Client: A phenylalanine on one helix of my target, a bacterial lysophospholipase L1-like esterase, meets three side chains of a 94-residue minibinder.

The target is: MTKNRNFFKNAFICLTLSLALNQTNHASQADTNKPLLVIGASYSDGSTPFNDALVAPLGGVSVGLGTYLSLGNALVKNPRLAGYVVNEAQAGATTFDRLACNPNPSCTSGTWQGYDKQLTKALARVTIPGTTTTTAKFVVITIGNDCLHSDAFGVPQNQSQPCSITEMNNYIDRLIAVGQRILNLGLTPIFDIYPDYHALNLPFAAQAFGLNWIIDQHSYNTLRQLHRSRIKAALAQAVVLDMWAGFEHVGDGLHPNDKTSRKAAEKIAKYIQQAH

The starting binder is: MSEELREALREAREALQALVEGDLDAIARALEALEKIQQNMGELEGANKLPGHVHFRIAFLRHAKKAHEEGKPIPAMEVNKRRFRGLSKRLERF

Predicted complex (target, then binder):
Amino acid sequence: MTKNRNFFKNAFICLTLSLALNQTNHASQADTNKPLLVIGASYSDGSTPFNDALVAPLGGVSVGLGTYLSLGNALVKNPRLAGYVVNEAQAGATTFDRLACNPNPSCTSGTWQGYDKQLTKALARVTIPGTTTTTAKFVVITIGNDCLHSDAFGVPQNQSQPCSITEMNNYIDRLIAVGQRILNLGLTPIFDIYPDYHALNLPFAAQAFGLNWIIDQHSYNTLRQLHRSRIKAALAQAVVLDMWAGFEHVGDGLHPNDKTSRKAAEKIAKYIQQAH
Amino acid sequence: MSEELREALREAREALQALVEGDLDAIARALEALEKIQQNMGELEGANKLPGHVHFRIAFLRHAKKAHEEGKPIPAMEVNKRRFRGLSKRLERF
């Protein structure tokens, strides 16, 4: 067994330097060449299902969504990644399942998939057939709509009030459960942190969507703090990444602009490249 | 899929594009078509990402329809034109 650092002394000749560089480069490329799974809501939604992935070569930006460059599409475009982004995130998603046409009382249509179902679908796209072996190593998990919307999302239960602490903790429990499931599979979850409240304009976003927006600054900041602190405490091996630092919205008061999404994707890609 | 849903998809794409071009008379047509799509979403294969996009456009269009009928400005219309274009593009897959 050769000494690691002595193998790599700068007095190297080509043999030892080449071995060190090849091993380092190979490990870094191997992680960034593996599929990257993405689950979440509108901040991440952008790619269609694997068989319907819509990444326009000329601009990819928002073609499928038409309004903003999502984190999911920014990850596809990030040059550090091999472009294997398996994105099952869905705009408007909560961490739990809902009917697709809720609140229509005659709705019998589809499922607005929660995070557990999104993860199952993402894993199925990267699991070797007939086995439980996955080719993925990381799962990006972004914030959900739990506690942000009133009518269509069923959280908070009292749609005239912000989420209670209990409702916030129930949402975070579901995130922790999904994160733990990822860890149990031998993969690493990468969670975001809510953007700063003042980087958003939630009253204007309510008008832009025609929805009842009932979270105030105090409730938002409480949710943001609980989300960050509880995930860090419960999941020591998970990554909690401040990818939305310096957040700027696209003009709707809620969703990231192109620069913001590209910066978040770069932080994730750098982490993956360096983590081993 | 049913012929009714296929026609609603075409109608939605056309009405959404008219809204992108500033034709506010298309609000009611877009809303009606999208509501039909929403009610029949389970007939669409590979549509697992559509629920939120359809829901949000319906919610905005209901708000916009009321404001337009009352002669009031429609806030955030420019932002929503981009979303109408995106949804129209997504619906092309079906």

Consultant: That is the target's F209, touched by the binder's F56, F60 and R83. Every structure here, and the effect of every binder substitution, comes from prediction rather than measurement.

Client: The binder's N80 hydrogen-bonds to the backbone of target A208. What about N to K at position 80?

Consultant: That is predicted to be damaging. No reliable pose emerges, perhaps because the longer, charged lysine cannot reproduce the short amide's bond.

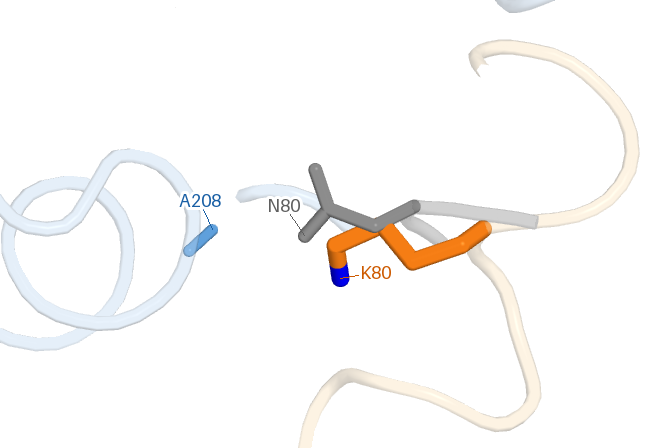
N to K at position 80, overlaid on the earlier pose, with the old side chain gray, the new orange and target A208 blue. Here and below, any dashes link polar atoms that lie close in one sampled model; only those that persist from model to model count as bonds in the text.

Client: And Q to F at position 38, N to L at 80 and R to I at 83? Q38 touches target C101, N80 bonds to A208, and R83 meets F209 and pairs with D252.

Consultant: This step is predicted to be damaging, with the binder's placement uncertain. Hydrocarbon side chains cannot supply that hydrogen bond or salt bridge, though no single substitution can be blamed.

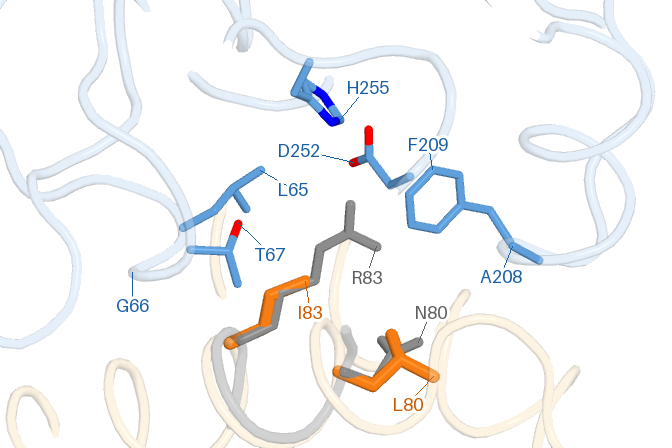
R to I at position 83 and N to L at 80, near target A208, F209 and D252.

Client: H63, on binder helix 3, rests against target G210. What about H to K at position 63?

Consultant: It is predicted to be strongly advantageous and becomes the running best. K63 keeps that contact and hydrogen-bonds to target N212, probably because its flexible chain reaches farther.

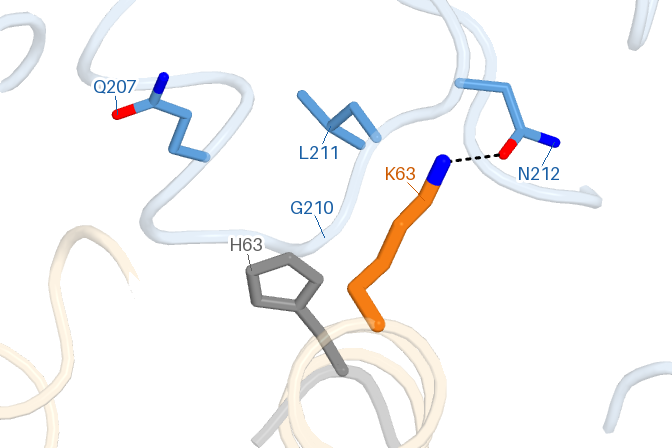
H to K at position 63, beside target G210 and N212.

Client: F60 leans on target A208. How does F to V at position 60 fare?

Consultant: Strongly damaging, by prediction. Valine touches target F209 instead, and K63 loses its bond to N212. The large ring may hold helix 3 at the spacing that bond needs.

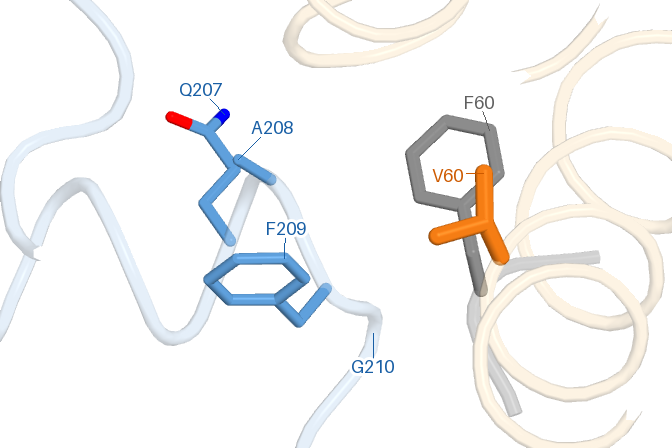
F to V at position 60, near target A208 and F209.

Client: Consider Q to E at position 39, N to T at 48 and L to R at 87. Q39 grazes target N104, N48 brushes Q90 and K121, and L87 has no lasting partner.

Consultant: Together they are predicted to be strongly damaging, leaving no dependable pose. Such faint contacts do not explain the loss.

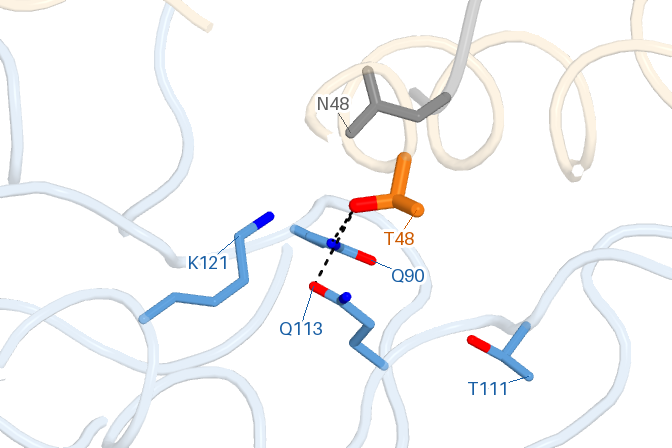
N to T at position 48, near target Q90 and K121.

Client: What of A to S at position 59, G to A at 86 and R to L at 90? A59 sits against target G210, while G86 and R90 skim L65 and F50 respectively.

Consultant: The trio is predicted to be advantageous and joins K63 in the running best. S59 hydrogen-bonds to the backbone of target F209 and G210, A86 grazes G66, and the binder's L90, R93 and F94 gather on F50. Either the hydroxyl or the added nonpolar packing could be responsible.

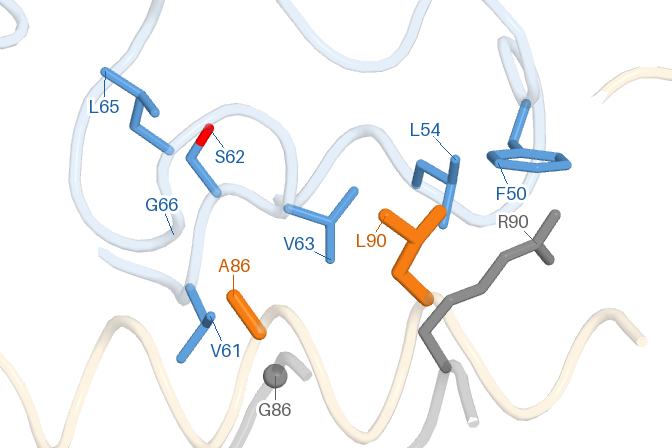
R to L at position 90 and G to A at 86, near target F50, L65 and G66.

Client: Next, G to N at position 52, N to I at 80 and F to W at 94? G52 lightly touches target A91, A100 and W112, N80 bonds to A208, and F94 meets F50.

Consultant: This is predicted to be strongly damaging, and the binder finds no convincing position. Removing the N80 amide again is a plausible contributor.

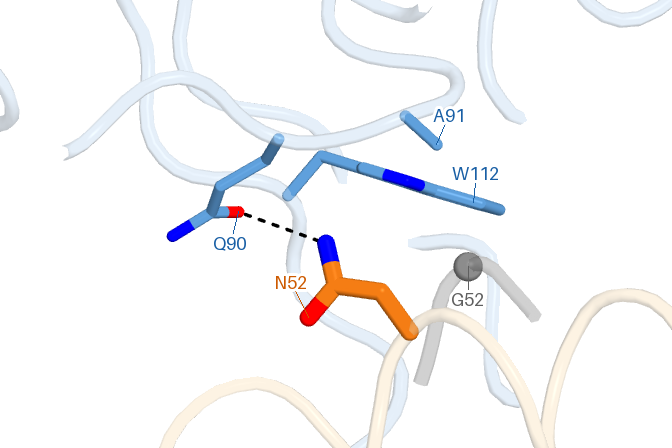
G to N at position 52, near target A91 and W112.

Client: H55 lies against target W112 and hydrogen-bonds to D151 and the A100 backbone. What about H to S at position 55?

Consultant: Damaging, the prediction says. Serine retains only W112, while the binder's R82 and L90 lose target T67 and F50. It is probably too short to bridge the partners that histidine's ring spans.

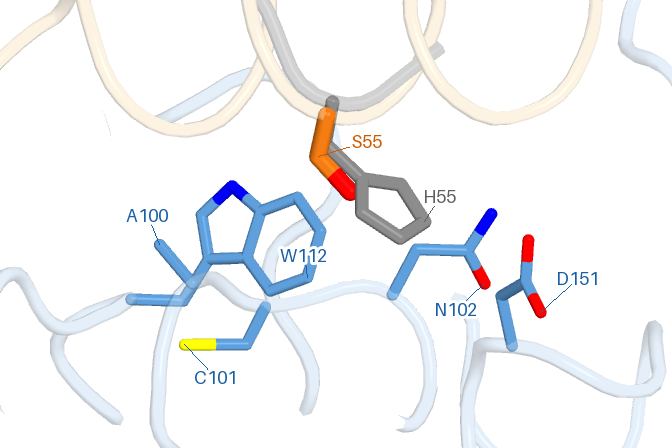
H to S at position 55, among target A100, W112 and D151.

Client: And G to E at position 52, P to S at 75 and A to V at 76? G52 skims the target's W112 patch, P75 touches Q207, and A76 nestles against F204, Q207 and A208.

Consultant: The step is predicted to be strongly damaging, with no trustworthy pose. Burying a charge at 52 or crowding the target helix at 76 might explain it.

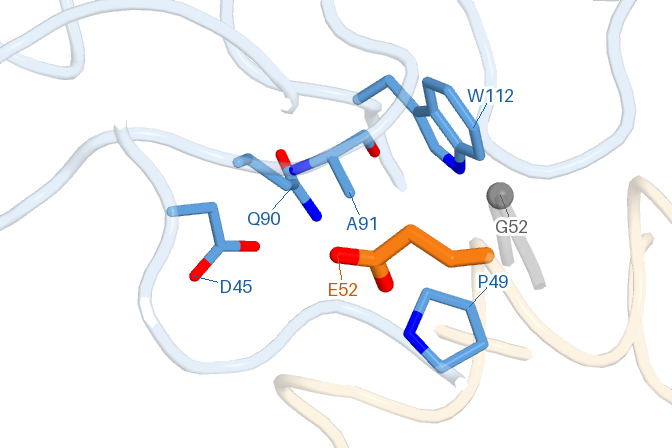
G to E at position 52, near target Q90, A91 and W112.

Client: Take V to M at position 79, R to E at 85 and R to K at 93. V79 contacts target F204 and D252, R85 nothing consistently, and R93 touches F50.

Consultant: These are predicted to be damaging. M79 meets target A208 instead, E85 and K93 lack stable partners, and H55 loses A100. Despite some new packing elsewhere, the binder may sit less snugly.

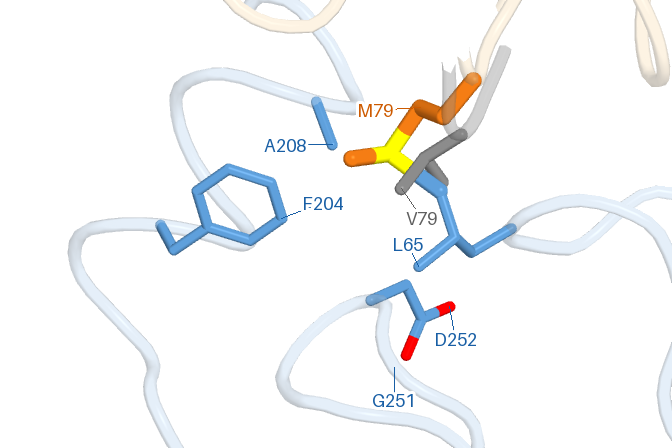
V to M at position 79, near target F204, A208 and D252.

Client: How about G to M at position 52, F to Y at 60 and R to L at 83? G52 skims the target's W112 patch, F60 touches A208, and R83 engages A208, F209 and D252.

Consultant: They are predicted to be tolerated, leaving the running best unchanged. The pose shifts: M52 lies against target A91 and W112, Y60 keeps A208, and L83 only grazes F209. New packing may offset the lost salt bridge and hydrogen bonds.

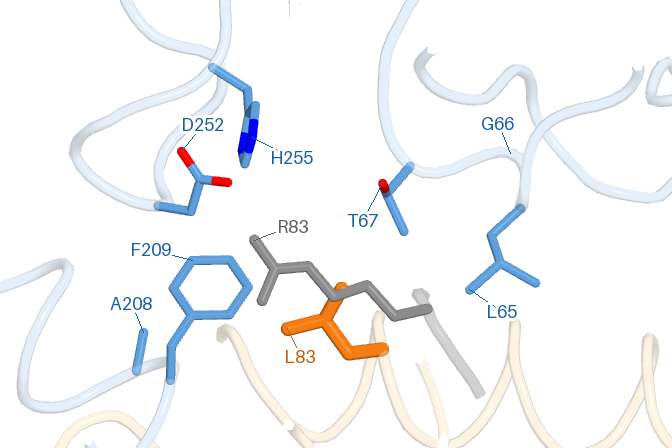
R to L at position 83, near target F209 and D252.

Client: Then R to F at position 62, P to I at 75 and A to F at 76? R62 brushes target N102, P75 meets Q207, and A76 fits against F204, Q207 and A208.

Consultant: That combination is predicted to be strongly damaging. Without a reliable pose the cause is uncertain, but a ring may not fit where alanine's methyl sits.

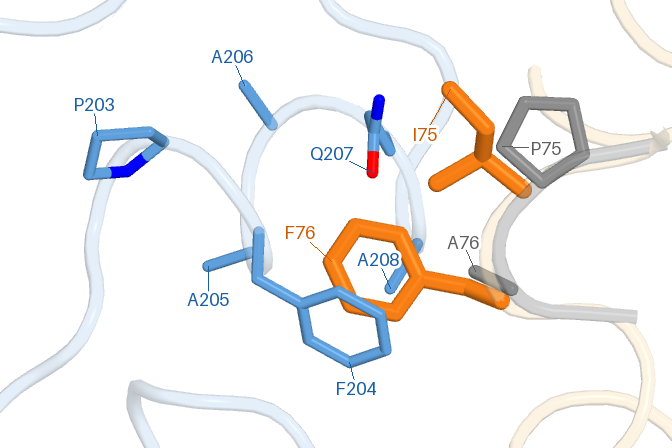
A to F at position 76 and P to I at 75, overlaid on the earlier pose near target F204, Q207 and A208.

Client: What about Q to E at position 38, P to I at 75 and R to L at 93? Q38 touches target C101 and bonds to the A100 backbone, P75 meets Q207, and R93 meets F50.

Consultant: This step is predicted to be tolerated but is not carried forward. E38 loses the hydrogen bond, yet all three keep their packing partners. Isoleucine thus seems acceptable at 75, pointing to 62 or 76 in the previous step.

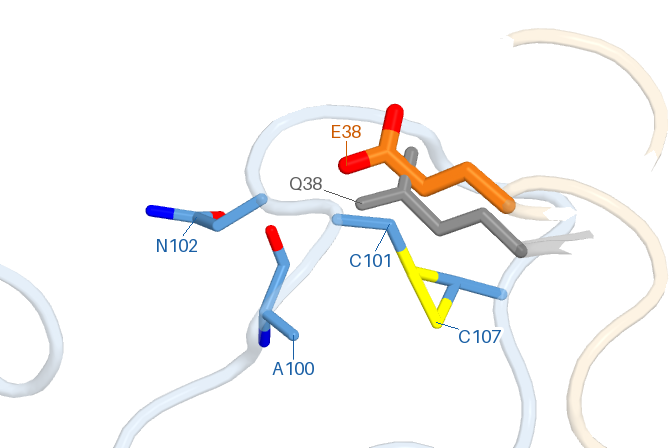
Q to E at position 38, near target A100 and C101.

Client: And N to E at position 48, L to F at 90 and F to Y at 94? N48 has a backbone hydrogen bond with target Q90, and the other two rest on F50.

Consultant: The set is predicted to be advantageous and enters the running best. F90 settles on target V63 and L65, E48 brushes Q90 and K121, and Y94 has no steady partner. The binder's L50 and H53 also gain target L65 and A91. Better coverage of that nonpolar patch may help, though no substitution is isolated.

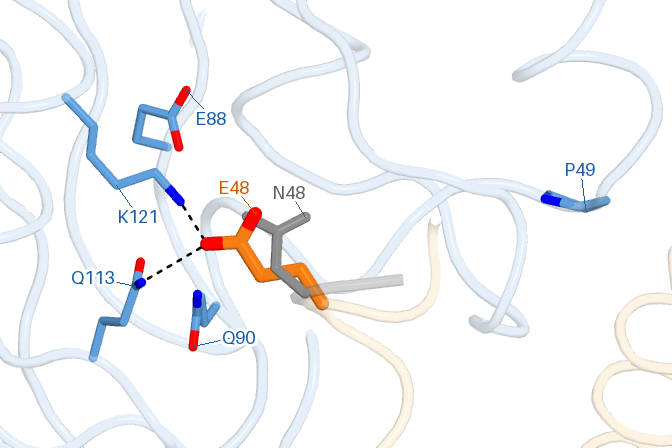
N to E at position 48, near target Q90 and K121.

Client: A76 still touches target F204, Q207 and A208. What about A to I at position 76 alone?

Consultant: It is predicted to be damaging. I76 leaves the surface and the binder's M77 takes its partners, while F60 and P75 lose their packing and R83 its bond to A208. The spot appears too tight for a branched side chain.

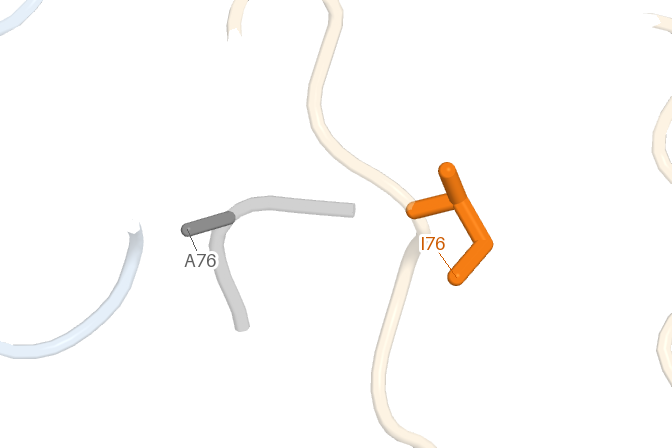
A to I at position 76, with the old binder overlaid on the new pose.

Client: Which design is best overall?

Consultant: The one carrying E48, S59, K63, A86, F90 and Y94, together predicted to be strongly advantageous over the start.

Its sequence is: MSEELREALREAREALQALVEGDLDAIARALEALEKIQQNMGELEGAEKLPGHVHFRISFLRKAKKAHEEGKPIPAMEVNKRRFRALSKFLERY

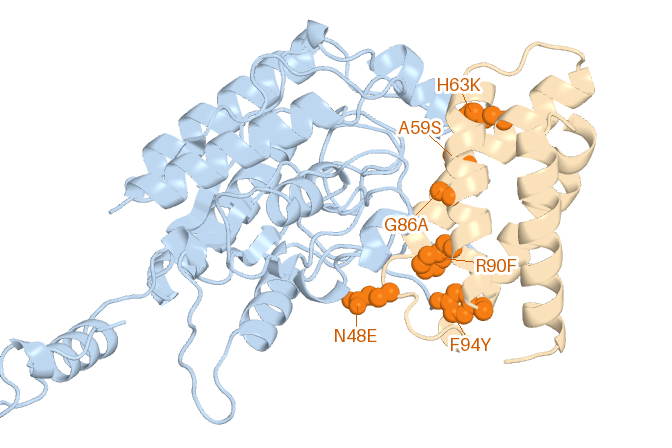
The final complex, with the target pale blue, the binder pale orange and side chains differing from the start as orange spheres.

Client: So what does this target want from a binder?

Consultant: The predictions favor aromatic packing surrounded by well-placed hydrogen bonds. On binder helix 3, that means histidine at 55 for target W112 and D151, an aromatic ring at 60 for A208, and lysine at 63 for N212. Binder F56, against F209, and K49, paired with D45, look central but are never varied.

Farther along the binder, they favor a small residue at 76, asparagine at 80 for the target's A208 backbone, and, less certainly, valine at 79 and a hydrophobic side chain at 90. Positions 38, 75 and 93 appear more forgiving. They disfavor adding bulk at 76, shrinking 55 or 60, and removing the amide at 80.